# Mutating a minibinder against a four-helix bundle copper-binding protein

The binder covered a mostly helical surface of its target, a four-helix bundle copper-binding protein from Moraxellaceae. Leucine, alanine and phenylalanine side chains formed a nonpolar patch there, accompanied by polar and charged residues and a short loop.

Target sequence: MMTNLSDCAKACIECSTACTTCAYTCLKEDVQMMRQCIQNCLECSELCKLCAAFDQHQSALRPDLCALCASACERCYVECSQHQHEHCQICTQACQQCAQACRKMAA

Starting sequence of the 76-residue minibinder: QDFEYKLYVAFKRMLERAKKEFKDDKEATEYFNALESFLDKYDEKYDSAFRRFLFALSKAFAKFVLKKLLKKKKKQ

Computed backbone of the complex, before any changes:
């Protein structure tokens, strides 16, 4: 199998990295104010890692998992976009791109 | 709500396809049936707590499937 990553896998890896960074950085902020952002980022990060793995294994279930991952990314960027922190803005952009790529894969 | 309902339908469809994909694997079929049963027992569907529950199940599902895919790769 080719080792090159698809656009979906690349977006998922970038989104997972951005979400993990965002969640960790949010722990240094007001944890109660950022609680929802932290939870959404951690959920999104884990699903994105798994989506990328499904893509690398060419699983027949990849479109189905990508649809769920896109939903997690969409919820994550809706939450992160409400905050002015740089890490939230970076996460918002990465999640938007990942959701778009995952929706294309799921279609 | 409408969004959570669509997630529920997508997850159920994924389980159905997984049962077909792994039809000859009794352990996998029993696992997918257990996930479906756990999903069906959840009381307040279609709210934010249910959404989080679905994402947790999706994570468990994906990790299980990846373990199965790695086993198939080693047998080849």
């Amino acid at each position: 199998m080719m080792t090159n990553l698809s656009d979906c896998a690349k977006a998922c890896i970038e989104c997972s990295t951005a979400c993990t960074t965002c969640a960790y950085t949010c722990l240094k902020e007001d944890v109660q104010m950022m609680r929802q952002c932290i939870q959404n980022c951690l959920e999104c990060s884990e699903l994105c890692k798994l989506c990328a793995a499904f893509d690398q294994h060419q699983s027949a279930l990849r479109p189905d998992l990508c649809a769920l991952c896109a939903s997690a990314c969409e919820r994550c960027y809706v939450e992160c976009s409400q905050h002015q922190h740089e890490h939230c803005q970076i996460c918002t952009q990465a999640c938007q791109q990942c959701a778009q790529a995952c929706r294309k894969m799921a279609a | 709500q409408d969004f959570e309902y669509k997630l529920y339908v997508a997850f159920k469809r994924m389980l159905e396809r997984a049962k077909k994909e792994f039809k000859d694997d009794k352990e996998a079929t029993e696992y997918f049936n257990a996930l479906e049963s756990f999903l069906d027992k959840y009381d307040e569907k279609y709210d934010s707590a249910f959404r989080r529950f679905l994402f947790a199940l999706s994570k468990a599902f994906a990790k299980f499937v990846l373990k199965k895919l790695l086993k198939k790769k080693k047998k080849q």

All structures and binding outcomes described here were computed rather than measured.

The binder met the target with its first and third helices. Each variant was made from, and compared with, the parent sequence, meaning the best design up to that point. Residues below belong to the binder unless identified as the target's.

## R52K

Once R52K was in the sequence, predicted affinity was lower. In the parent, R52 on helix 3 hydrogen-bonded to target Q36 and Q39 and formed a salt bridge with target E43. The variant could not be placed reliably on the target, so its contacts were unknown. Lysine kept the positive charge, which suggested that side-chain shape or hydrogen-bond geometry mattered more than charge alone. The mutation was dropped.

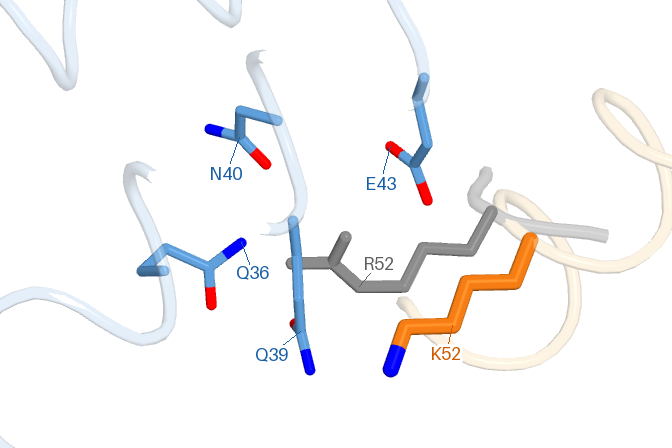
R52K near target Q36, Q39 and E43, with the old side chain in gray, the new one in orange and target residues in blue. Dashes in these pictures mark polar contacts in a single prediction; some don't hold up in repeat predictions, and the text doesn't count them.

## A62Y

The A62Y form of the binder was predicted to grip the target less tightly. A62, on helix 3, had nestled against target L50, F54 and L65. No dependable bound structure emerged with tyrosine, whose rigid ring and polar hydroxyl may have fitted this nonpolar patch poorly. The parent sequence stayed as it was.

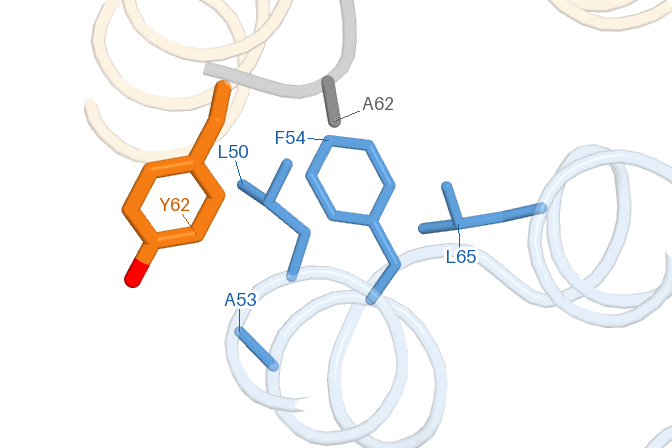
A62Y beside target L50, A53, F54 and L65.

## M14R

M14R was flagged in the predictions as probably looser than the parent sequence. From helix 1, M14 had lain against target D64, L65 and L68. Arginine might in principle have paired with the aspartate, but the variant's placement was too uncertain to tell. Putting a charge beside the leucines was a plausible cost, and methionine stayed.

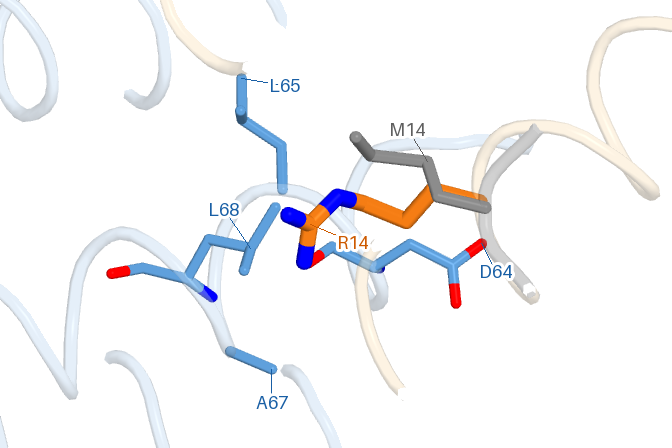
M14R laid onto the parent's pose, with target D64, L65 and L68.

## E4M

Assuming the binder acquired E4M, the modelled complex was less stable. E4, early in helix 1, had no consistent contact with the target, and the variant yielded no trustworthy arrangement to inspect. The contacts did not explain this loss, and E4 was retained.

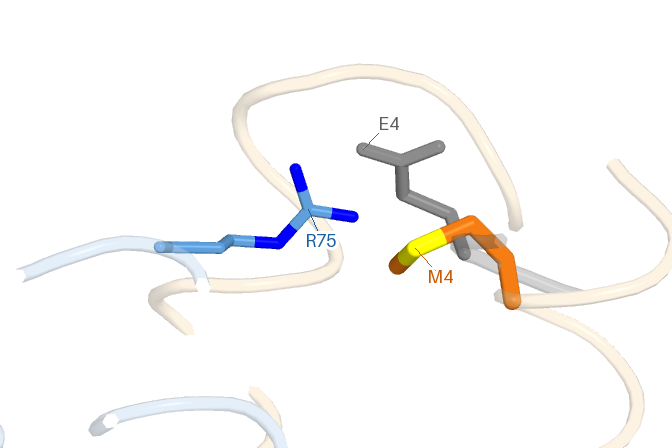
E4M shown with target R75.

## L7T, F55M and F61S

Together, L7T, F55M and F61S were expected to lower affinity for the target. L7 on helix 1 had only grazed target L68 and S71. On helix 3, F55 had rested on target L47, S71 and A72, and F61 on target L61. The new contacts were unresolved. Losing both aromatic rings and a leucine probably removed useful nonpolar surface, though no single mutation could be blamed. None was kept.

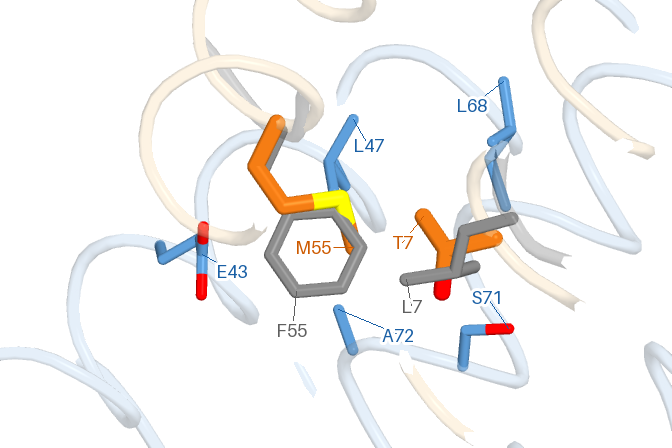
F55M and L7T with target E43, L47, L68, S71 and A72.

## F55W

Adding F55W to the binder was predicted to make binding weaker. Tryptophan preserved the aromatic character of the side chain facing target L47, S71 and A72, yet the variant found no well-defined position. Its larger ring system may have been hard to accommodate so close to the target's helices. Phenylalanine remained.

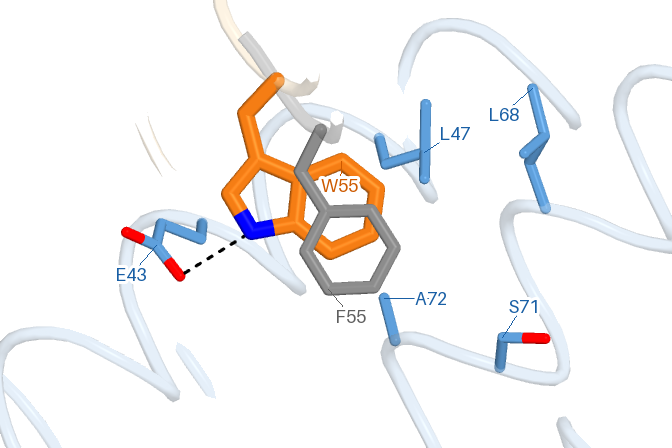
F55W among target E43, L47, L68, S71 and A72.

## F3Y, L66A and L70E

With F3Y, L66A and L70E in the sequence, computed affinity fell. F3 on helix 1 had touched target S71 and R75, while late in helix 3, L66 had covered target A53 and F54 and L70 had met target H57. Where the replacements sat was unclear. Shortening L66 could have cost hydrophobic packing, but the added hydroxyl or negative charge could also have contributed. The set was discarded.

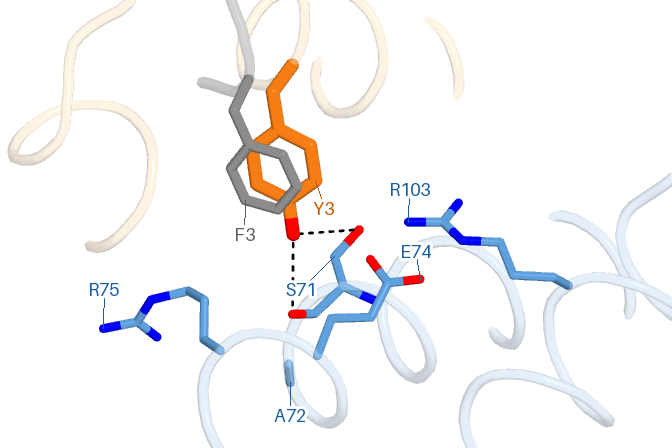
F3Y near target S71, A72, E74, R75 and R103.

## L7F, A18K and L66Y

The form carrying L7F, A18K and L66Y held the target less tightly in the predictions. In the parent, L7 brushed target L68 and S71, A18 on helix 1 sat against target L61, and L66 lay on target A53 and F54. Every replacement was larger, and lysine also brought charge to a nonpolar contact. Crowding was therefore possible, though no reliable structure was available to show it. The parent was unchanged.

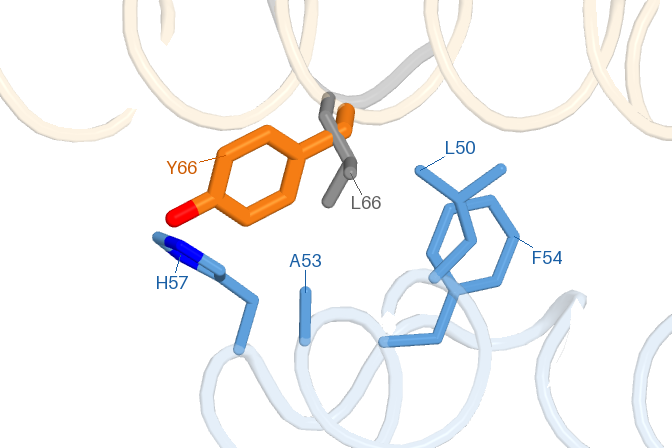
L66Y overlaid on the parent's pose, with target L50, A53, F54 and H57.

## E4R, M14K and R52V

The predictions marked E4R, M14K and R52V as a probably looser combination than the parent sequence. E4 had lacked a steady partner, but lysine at 14 again put charge where methionine had met target L65 and L68. Valine at 52 could not reproduce arginine's polar bonds to target Q36, Q39 and E43. Either change might have hurt, but the bound geometry was uncertain and the effects were inseparable. None was carried forward.

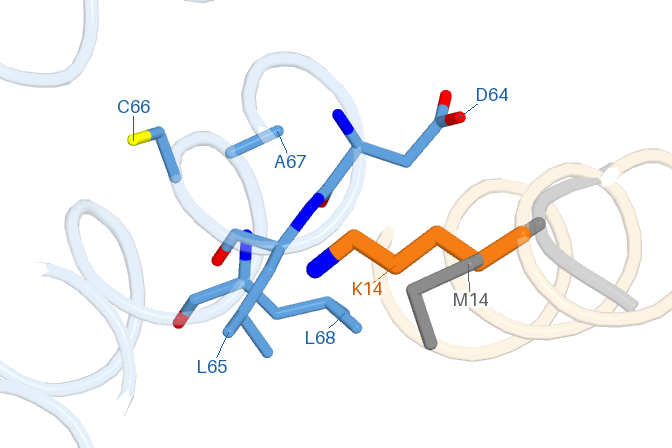
M14K superimposed on the parent's pose, near target D64, L65 and L68.

## A10I

When the binder acquired A10I, the modelled complex was about as stable as before. A10 on helix 1 had scarcely reached target L68, whereas isoleucine packed against target D64, A67 and L68. The site evidently had room for a branched side chain, but broader contact did not translate into a predicted gain. The parent kept alanine.

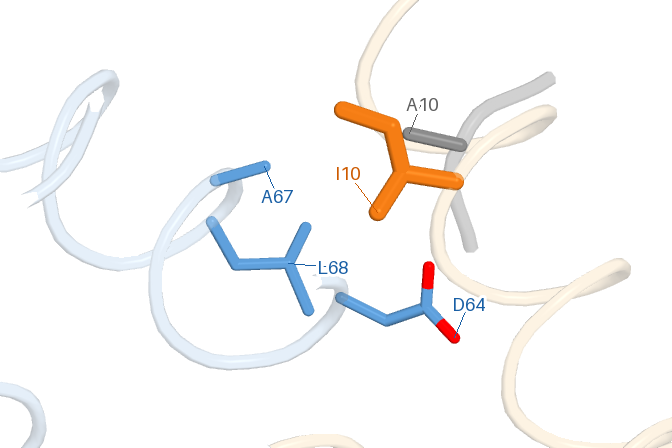
A10I beside target D64, A67 and L68.

## R52H, K59I and L66Q

R52H, K59I and L66Q, all on helix 3, were expected to lower affinity sharply. R52 had bonded to target Q36, Q39 and E43, K59 had lain along target E46 and L50, and L66 had covered target A53 and F54. The variant had no clear binding mode. Isoleucine removed a positive charge near a glutamate, and glutamine made a hydrophobic contact polar. Both were plausible costs, but the combined result could not rank its parts. The set was rejected.

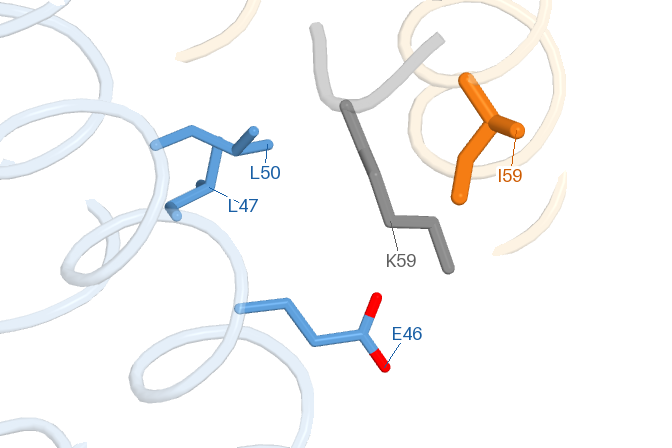
K59I laid onto the parent's pose, with target E46, L47 and L50.

## R17F

Adding R17F made predicted binding weaker. R17 on helix 1 had leaned on target D64 and formed a salt bridge with it. Phenylalanine could not be located with confidence, but it had no way to supply that charge pairing, a likely reason for the loss. Arginine stayed.

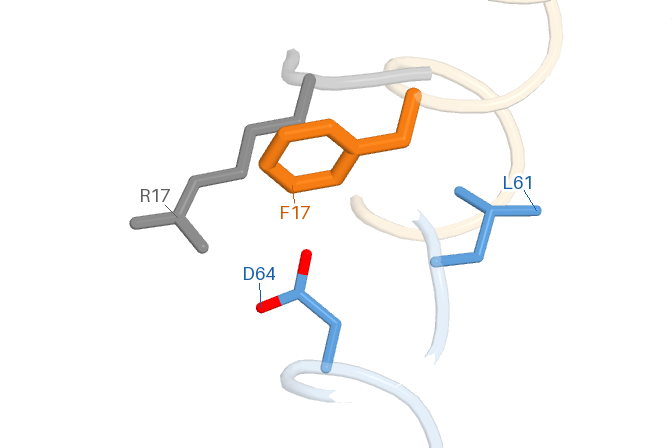
R17F with target L61 and D64.

## R52H

Once R52H alone was in the sequence, predicted affinity was higher. Like arginine, histidine hydrogen-bonded to target Q36 and packed against target Q39. It gave up the hydrogen bond to target Q39, and replaced the salt bridge to target E43 with a hydrogen bond and close packing.

A compact polar ring may have suited these residues better than the long chains of arginine and lysine, while offering hydrogen bonds that valine could not. The result also pointed to K59I, L66Q or the combination as the source of the earlier large loss. This variant became the parent sequence.

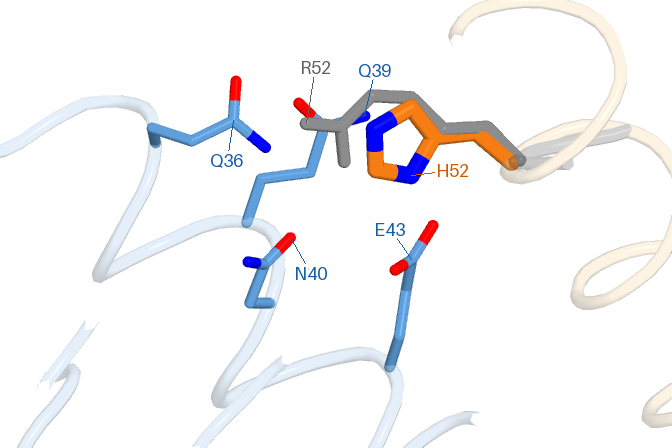
R52H among target Q36, Q39, N40 and E43.

## M14L

The M14L form of the new parent was predicted to grip the target far less tightly. M14 had contacted target D64 and L68 in this parent, and no convincing complex formed with leucine. Since leucine is also nonpolar, charge could not account for every loss at this position. Methionine's combination of a flexible, unbranched chain and no charge seemed to matter, as arginine, lysine and leucine each lacked part of it. M14 was kept.

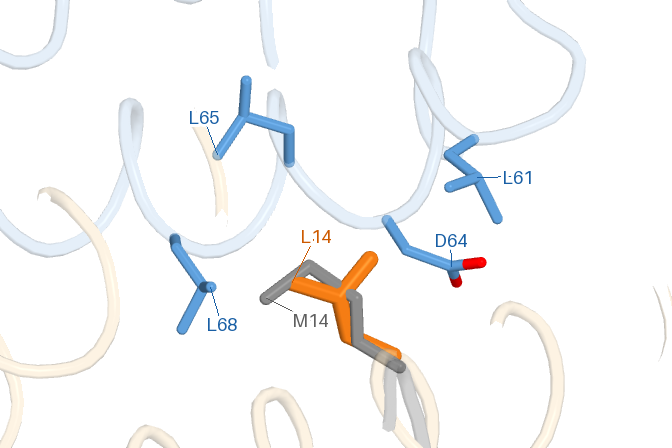
M14L near target L61, D64, L65 and L68.

## S48E, A62L and L69E

S48E, A62L and L69E were flagged in the predictions as probably far tighter than the parent sequence. All lay on helix 3. S48 had made no steady contact, and E48 only skimmed target Q39. L62 met the same target residues as alanine had, L50, F54 and L65, perhaps filling the space more fully without tyrosine's rigid ring and hydroxyl. L69 had simply rested on target H57, whereas E69 both packed against and hydrogen-bonded to target H57 and the loop residue S59.

Contacts also shifted elsewhere. F3 gained target L68 and A72, and K6 came near the like-charged target R103. Packing was lost between M14 and target L68, R51 and target R75, and H52 and target Q39. Positions 62 and 69 offered the likeliest explanations for the gain, but neither mutation was tested alone. All three entered the parent sequence.

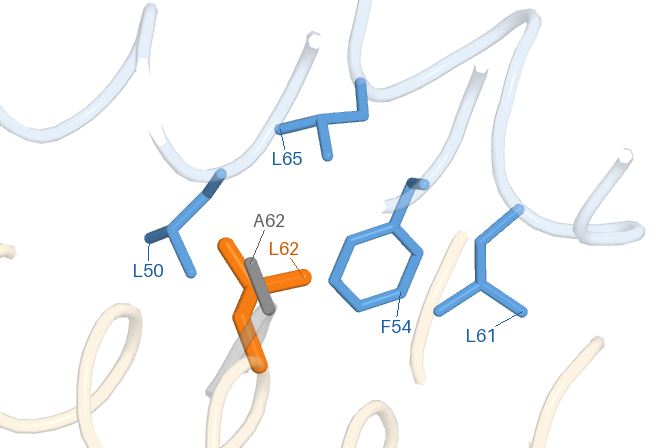
A62L beside target L50, F54, L61 and L65.

## R13H, A18W and F61V

Assuming the binder took on R13H, A18W and F61V, the modelled complex was far less stable. In the parent, R13 on helix 1 formed a salt bridge with target D64, while A18 lightly touched target L61 and F61 packed against it. The variant's position could not be established. A lost charge pair, a bulky tryptophan and reduced cover for the target's leucine might each have contributed. These mutations were not kept.

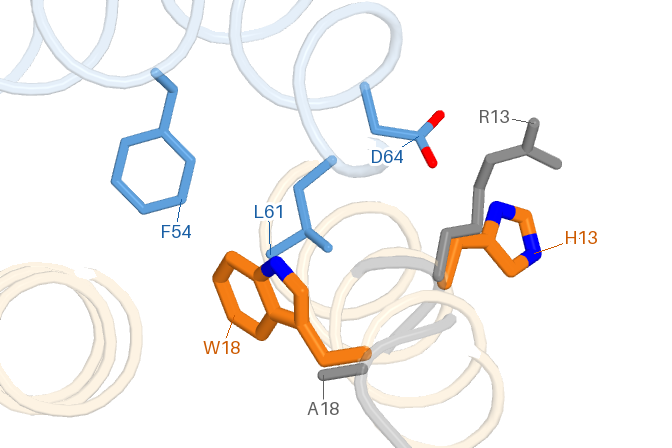
R13H and A18W overlaid on the parent's pose, with target F54, L61 and D64.

## The resulting design

The best design carried S48E, R52H, A62L and L69E. It was predicted to bind far better than the starting sequence, and its interface was modelled with confidence.

Final sequence: QDFEYKLYVAFKRMLERAKKEFKDDKEATEYFNALESFLDKYDEKYDEAFRHFLFALSKAFLKFVLKKELKKKKKQ

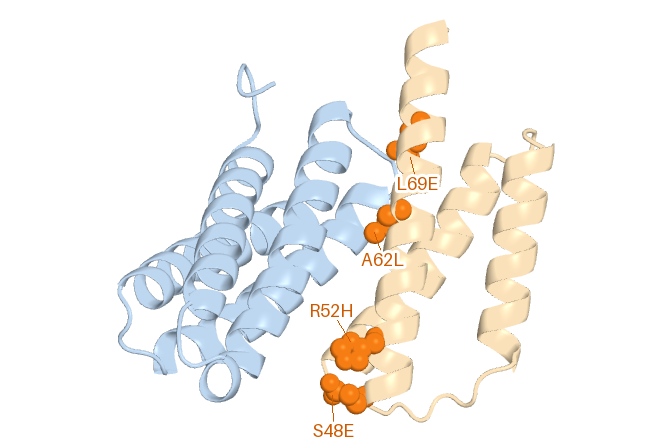
The whole final complex, with the target in pale blue, the binder in pale orange and side chains that differ from the start as orange spheres.

## What this target wanted from a binder

The predictions favored a hydrophobic center built from well-fitting side chains. On helix 1, F3, L7 and A10 gathered around target L68, and M14 met target L61, D64 and L65. On helix 3, F55 covered target L47, while F61, L62, V65 and L66 spread over target L50, A53, F54, L61 and L65. Methionine was preferred at 14 and phenylalanine at 55, and leucine at 62 belonged to the best combination.

Around that center, the predictions favored polar partners. In the final model, R13 paired with target D64 and R51 with target E43, R17 lay against target A60 and L61, and E69 hydrogen-bonded to target H57 and S59. Histidine was the best residue tried at 52, although it was not among the final model's steady contacts.

The predictions argued against charge or branching at 14, tryptophan at 55, tyrosine at 62, phenylalanine at 17 and, for unclear reasons, methionine at 4. They also gave reason to avoid treating similar residues as interchangeable on this surface, since R52K, F55W and M14L each preserved side-chain class and still lowered predicted affinity.